Point mutations in a minibinder against a Zn-ribbon domain-containing OB-fold protein

The target was a Zn-ribbon domain-containing OB-fold protein from Pseudonocardiaceae.

Target sequence: MTIETRAGVQEEFGLGDWIHAPLEDLDPDQMLFWDGLKEHVFTLCHCTVCDAWYWPQTLCPNHGAIPEVGQMEWVPSSGRGTIFARVIVHQVTDPAFAGEVPYGLIVVELEEGPLFVCRMITKGDPYDAAIGDPVEVVYCDSDRAGHTLPLFAPVGEWTR

Starting binder sequence: SPPGTLPAEQVKIMLVAAVLADDEDAGESIKRILMRNGGAKTVSELVRAVRIATHSPILKEVVKNLIKEYGKIDPSAAREIERRLADVLN

Computed backbone of the complex, before any changes:
Amino acid sequence: MTIETRAGVQEEFGLGDWIHAPLEDLDPDQMLFWDGLKEHVFTLCHCTVCDAWYWPQTLCPNHGAIPEVGQMEWVPSSGRGTIFARVIVHQVTDPAFAGEVPYGLIVVELEEGPLFVCRMITKGDPYDAAIGDPVEVVYCDSDRAGHTLPLFAPVGEWTR
Amino acid sequence: SPPGTLPAEQVKIMLVAAVLADDEDAGESIKRILMRNGGAKTVSELVRAVRIATHSPILKEVVKNLIKEYGKIDPSAAREIERRLADVLN
Repeated sequence: MTIETRAGVQEEFGLGDWIHAPLEDLDPDQMLFWDGLKEHVFTLCHCTVCDAWYWPQTLCPNHGAIPEVGQMEWVPSSGRGTIFARVIVHQVTDPAFAGEVPYGLIVVELEEGPLFVCRMITKGDPYDAAIGDPVEVVYCDSDRAGHTLPLFAPVGEWTR
Repeated sequence: SPPGTLPAEQVKIMLVAAVLADDEDAGESIKRILMRNGGAKTVSELVRAVRIATHSPILKEVVKNLIKEYGKIDPSAAREIERRLADVLN
């Protein structure tokens, strides 16, 4: 079966070409996070001793500065959460986003506990997505740039 | 799992965006970030964001109201914010 009838994330959500811009100054301690995104896996750093989840830190605050072998690792997470904070951006401060205002910038409280700042993507009015609403990760691939961006949408906006 | 906090760089991003948006949801977002992150780093990022973005009388009033509302929850943090922004808010 050829599954080629679905438009990509860029087209479905009307995103500009900023998604293809090279990522610069990435923290080498987070390379596994970015590698996981290419496989459409949203990973978090997990302490196996405390059963606690972190992002983007790779050290458990409860066990000192040097983790034990197998104590801290990037592991798959749900990629789901709720809107903890929401700002609707109306002002064009970067021309790359001129055609996209108004858009949402959100803090997601992930089911596992960490907070994650991301662009919210919606097909409708971003004001319809309120603090407390459920959101899920949408993987925005760029073959051109060789990366995948983790964007978040209200549950149901993107059928995987 | 304990509630997460935002890295300082991301606090700055959200606070600057919220100050510029100047609406009721933006005010609520600033409050939620301050309550969750707390502490001197979060206060410093709020101060920095307001200094970068504050050139409007309307924005100054939004920030004054935020300080007043946050003072009901964390009086010492609100006093620190007000002290460090006194020259901008007057």

All structures and binding outcomes described here were computed, and none was measured.

Round 1. The binder mutation R36S was predicted to weaken binding relative to the starting design. From the binder's second helix, R36 had rested against target F84 and formed a salt bridge with target E109. Serine kept the F84 contact, but it is short and uncharged, and the salt bridge disappeared as the binder shifted on the target. The charge pair had probably helped to position this helix. The starting design remained the running best.

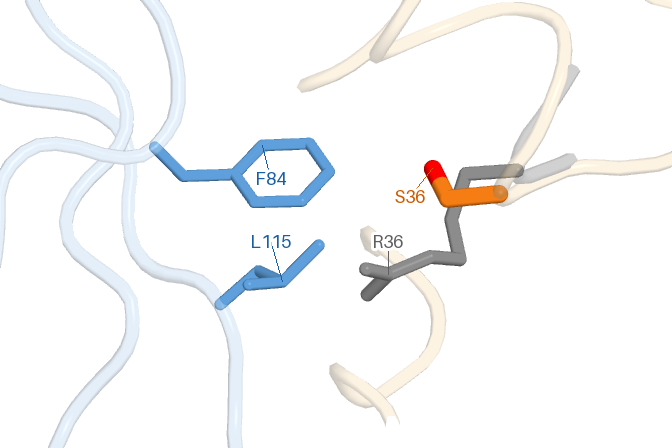
R36S near target F84 and L115, with the old binder laid onto the new pose, the old side chain in gray, the new one in orange and target residues in blue. Here and below, any dashes link polar atoms that lie close in one sampled model; the discussion ignores those that don't recur across predictions.

Round 2. With I33M, also in the second helix, the modelled interface deteriorated. The isoleucine had sat against A85 on a target strand, whereas methionine only grazed target F84, A85 and V107. A compact, branched side chain apparently fitted this spot better than a longer, flexible one. I33 was retained.

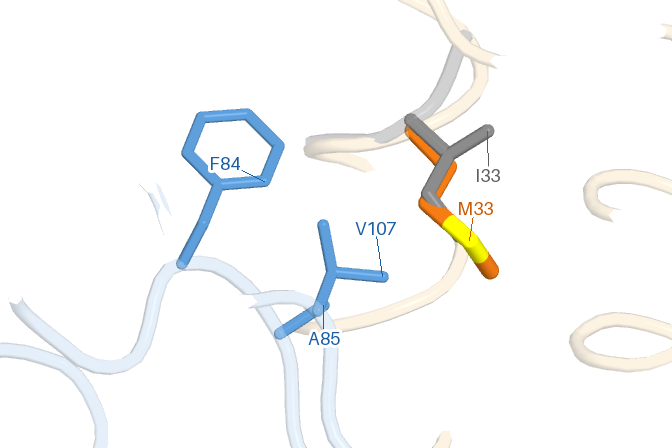
I33M with target F84, A85 and V107.

Round 3. A26S, in the second helix, was predicted to strengthen binding. The alanine had only brushed target R86, and the serine made no consistent contact with the target. Elsewhere, binder I13 came to lie against target L15. Serine adds a hydroxyl with little extra bulk, but its own contacts did not explain the gain. This variant became the running best.

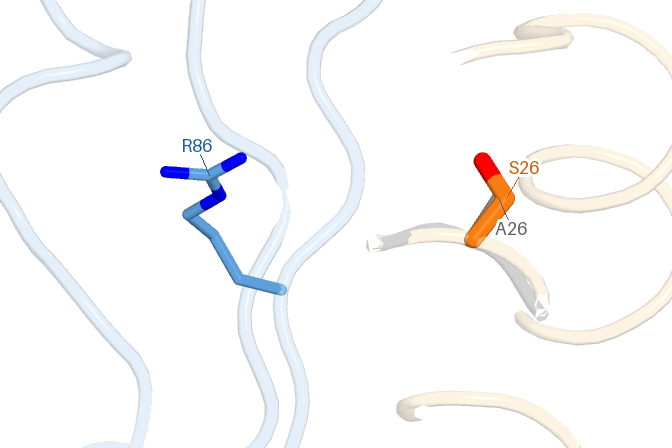
A26S with target R86.

Round 4. The modelled interface improved when E45I was introduced into the third helix. Neither the glutamate nor the isoleucine contacted the target steadily in this comparison. A backbone hydrogen bond between binder G4 and target G113 was lost, as was the contact of binder I13 with target L15. The mutation exchanged a negative charge for a hydrophobic group, but the contacts left the benefit unexplained. The running best now carried A26S and E45I.

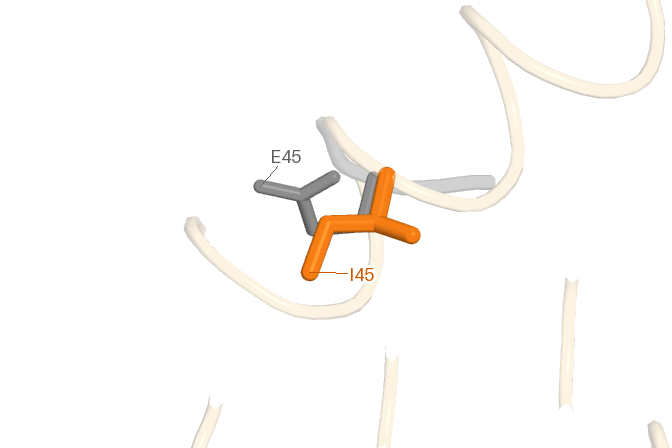
E45I, with no target residue close enough to be drawn.

Round 5. R32I was predicted to weaken binding greatly. In the second helix, R32 had donated a hydrogen bond to the backbone of target F84 while lying against F84 and target I131. The isoleucine variant could not be placed on the target with confidence, so its contacts were unknown. Arginine offers both a long aliphatic stem and a polar tip, and isoleucine probably lacked the reach and the hydrogen bonding needed here. The mutation was discarded.

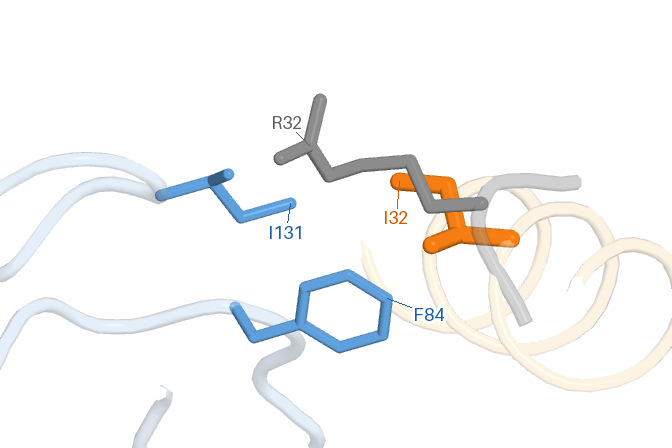
R32I with target F84 and I131.

Round 6. M14L, in the first helix, caused the modelled interface to deteriorate. The methionine had covered a hydrophobic patch on the target's strands, formed by V87, L105, I106, V107 and V117. Leucine kept L105, V107 and V117 but lost V87 and I106. Binder Q10 also parted from target W55, and binder E28 from target I131. Since both side chains are nonpolar, the difference probably lay in how their shapes fitted the patch. The running best was unchanged.

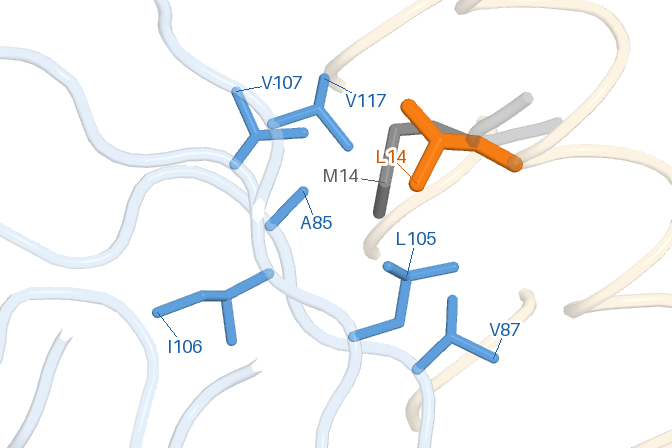
M14L with target A85, V87, L105, I106, V107 and V117.

Round 7. A large loss of binding was predicted for A18I. This first-helix alanine had made only slight contact with target V87, and the variant gave no reliable bound arrangement. Light contact need not mean spare room: the bulkier, β-branched isoleucine may have crowded either the target strand or the binder's own helices. A18 was kept.

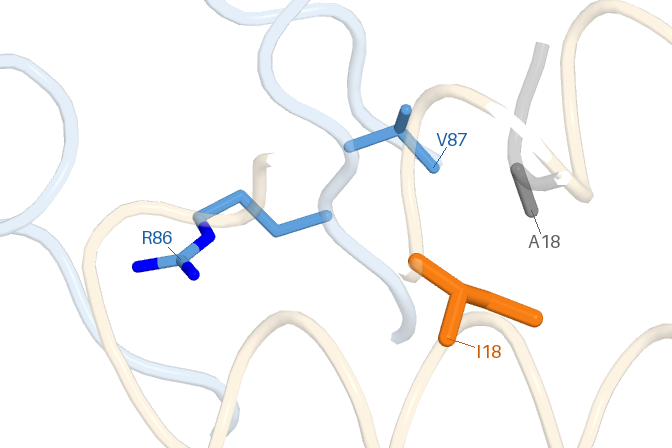
A18I near target R86 and V87, with the variant laid onto the earlier design's pose.

Round 8. The modelled interface deteriorated sharply with S26Y. In the running best, the serine skimmed target R86 and V87, while the tyrosine only brushed V87, and the binder moved. Binder L20, D22 and D23 found new partners in target Q91, H90 and Y127, respectively. Meanwhile, binder I13, D25 and E28 lost their packing with target W18, R86 and I131. Given the results with alanine and serine, position 26 appeared to have room only for a small side chain. S26 stayed in place.

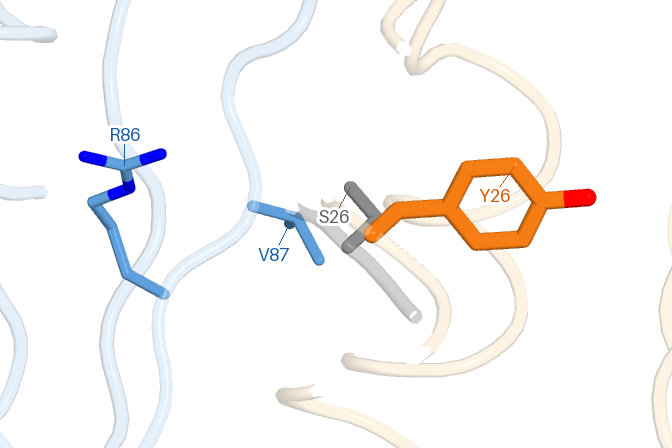
S26Y with target R86 and V87.

Round 9. V16Q, in the first helix, was predicted to weaken binding markedly. The valine had nestled among V9 and F13 of the target's N-terminal helix and L15 of the adjoining loop. Glutamine held no lasting contact with the target, the binder changed position, and binder I13 came away from target W18. A polar amide was probably a poor match for this hydrophobic cluster. The mutation was not carried forward.

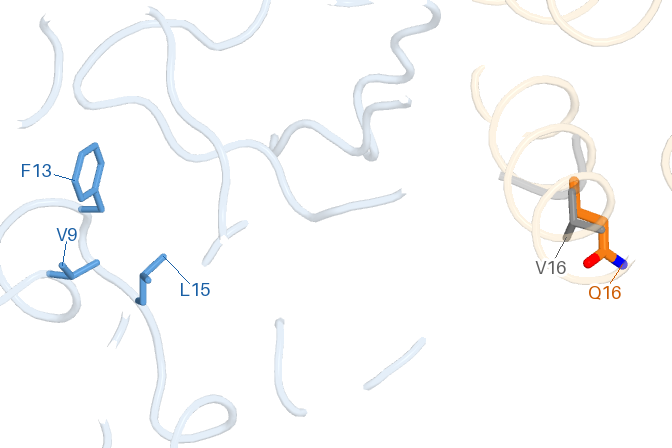
V16Q with target V9, F13 and L15.

Round 10. For I52E, the prediction was much weaker binding. From the third helix, I52 had lain against target V9, E12 and F13. No dependable model of the complex emerged with glutamate. The mutation would have put a negative charge beside both nonpolar side chains and the like-charged target E12, and either mismatch could account for the result. The running best kept I52.

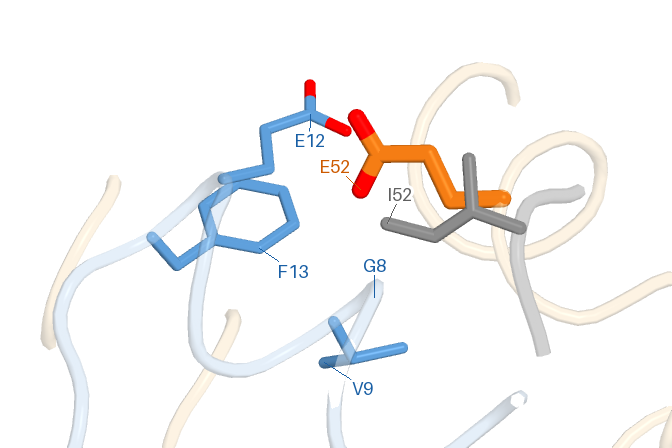
I52E near target G8, V9, E12 and F13, with the variant laid onto the earlier design's pose.

Round 11. With M14I, the modelled interface improved. Isoleucine gave up the methionine's contact with target I106 but held V87, L105, V107 and V117. Binder R48 gained packing against target E12, while binder D25 and E28 lost theirs with target R86 and I131. Leucine had also lost I106 in round 6, but had lost V87 too. The comparison suggested that reaching V87 mattered, and that the less flexible isoleucine fitted the patch better than methionine. M14I joined A26S and E45I in the running best.

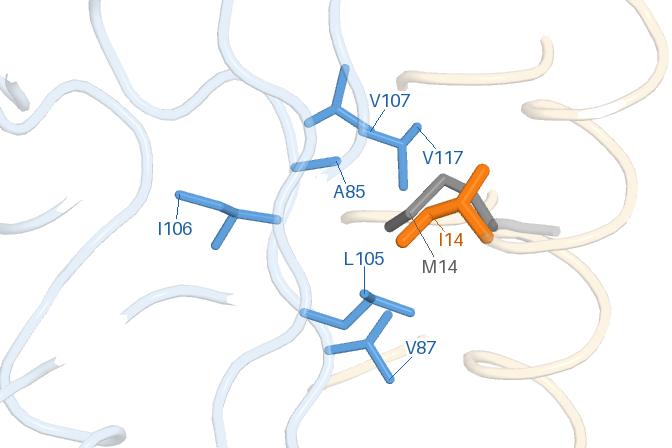
M14I with target A85, V87, L105, I106, V107 and V117.

Round 12. R48W, in the third helix, was predicted to weaken binding substantially. The arginine had lain along target E12 and F13 and formed a salt bridge with E12. Tryptophan made no stable contact with the target. The disruption extended to the first helix, where binder K12 lost its packing with target F13, and binder V16 lost both F13 and L15. A rigid, neutral ring seemingly could not replace a flexible cation in holding this part of the target. R48 was retained.

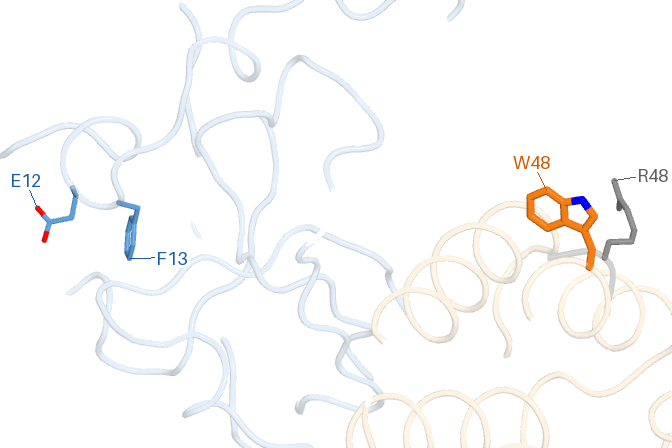
R48W with target E12 and F13.

Round 13. Predicted binding was essentially unchanged by T5Y, in the binder's N-terminal loop. The threonine had been at the edge of contact with target L115, and the longer tyrosine formed a hydrogen bond with target Q57. Such a peripheral bond may add little because it competes with water. The running best kept T5.

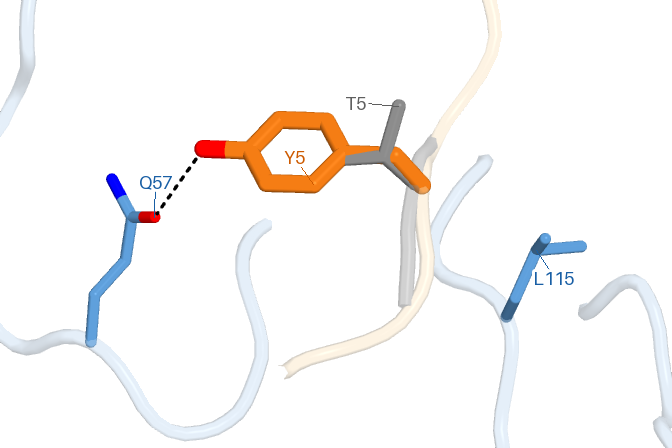
T5Y with target Q57 and L115.

Round 14. L20A left the modelled interface about as good as before. This first-helix leucine had contacted target M1, R6 and V9, of which alanine kept only R6. At the same time, binder I13 gained contact with target I19, and binder V16 with target Q10. These gains may have offset the loss, or the leucine may have contributed little. The mutation was not adopted.

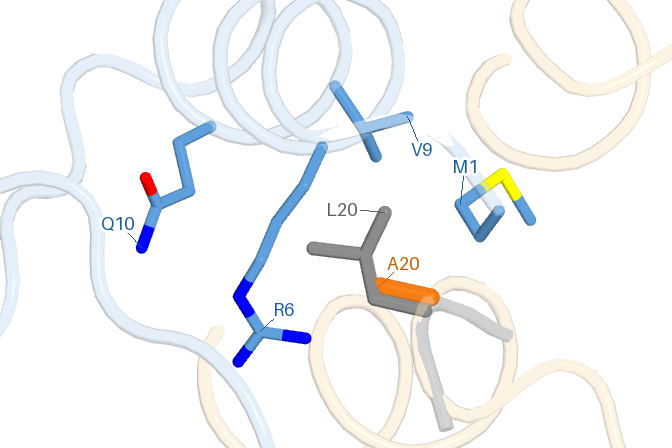
L20A with target M1, R6, V9 and Q10.

Round 15. A49G, in the third helix, was predicted to weaken binding. The alanine's methyl group had sat against target F13, whereas glycine came only marginally near target V9 and F13. Binder P7 also lost its packing with target W55, and binder R48 with target E12. Removing the methyl probably left a gap, and glycine may also have loosened the helix. A49 was kept.

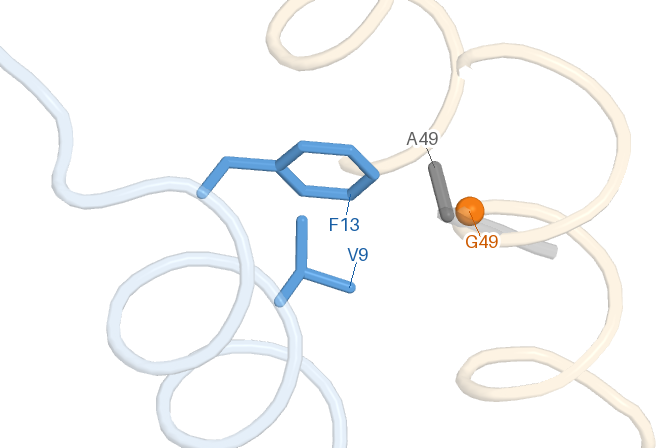
A49G with target V9 and F13.

The best design overall was that of round 11, carrying M14I, A26S and E45I. It was predicted to bind far better than the starting design, and its interface was modelled with confidence.

Final binder sequence: SPPGTLPAEQVKIILVAAVLADDEDSGESIKRILMRNGGAKTVSILVRAVRIATHSPILKEVVKNLIKEYGKIDPSAAREIERRLADVLN

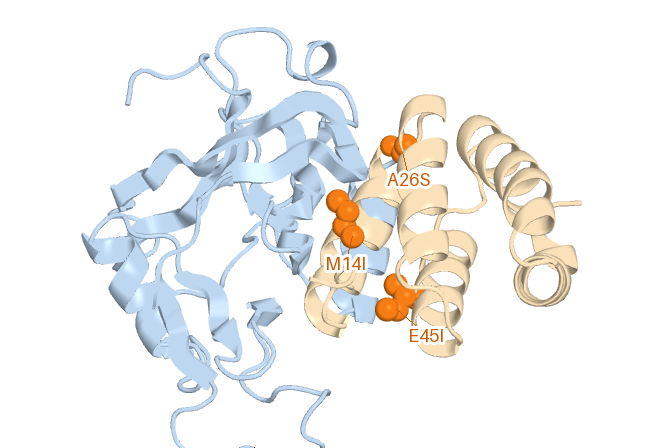
The final complex, with the target in pale blue, the binder in pale orange and the side chains that differ from the start as orange spheres.

The predictions favored a binder that engaged both the target's strands and its N-terminal helix. On the strands, the hydrophobic patch of target V87, L105, V107 and V117 was best served by isoleucine at binder position 14, ahead of methionine and then leucine. Binder I33 supplied a compact contact with target A85. Beside it, arginines were preferred at binder positions 32 and 36, reaching the target's F84 backbone and E109, respectively. Binder L6, P7, Q10, D25 and S29 also contributed contacts but were not varied.

At the target's N-terminal helix, the models favored nonpolar side chains around V9 and F13, supplied by binder V16, A49 and I52, with a positive charge at binder position 48 to pair with target E12. Binder I45 also lay against target F13 in the final model. The changes to avoid, according to the predictions, were bulk at binder positions 18 and 26, polar or acidic residues at 16 and 52, glycine at 49, and loss of the arginines at 32, 36 and 48. Binder positions 5 and 20 tolerated the substitutions tried, without predicted benefit.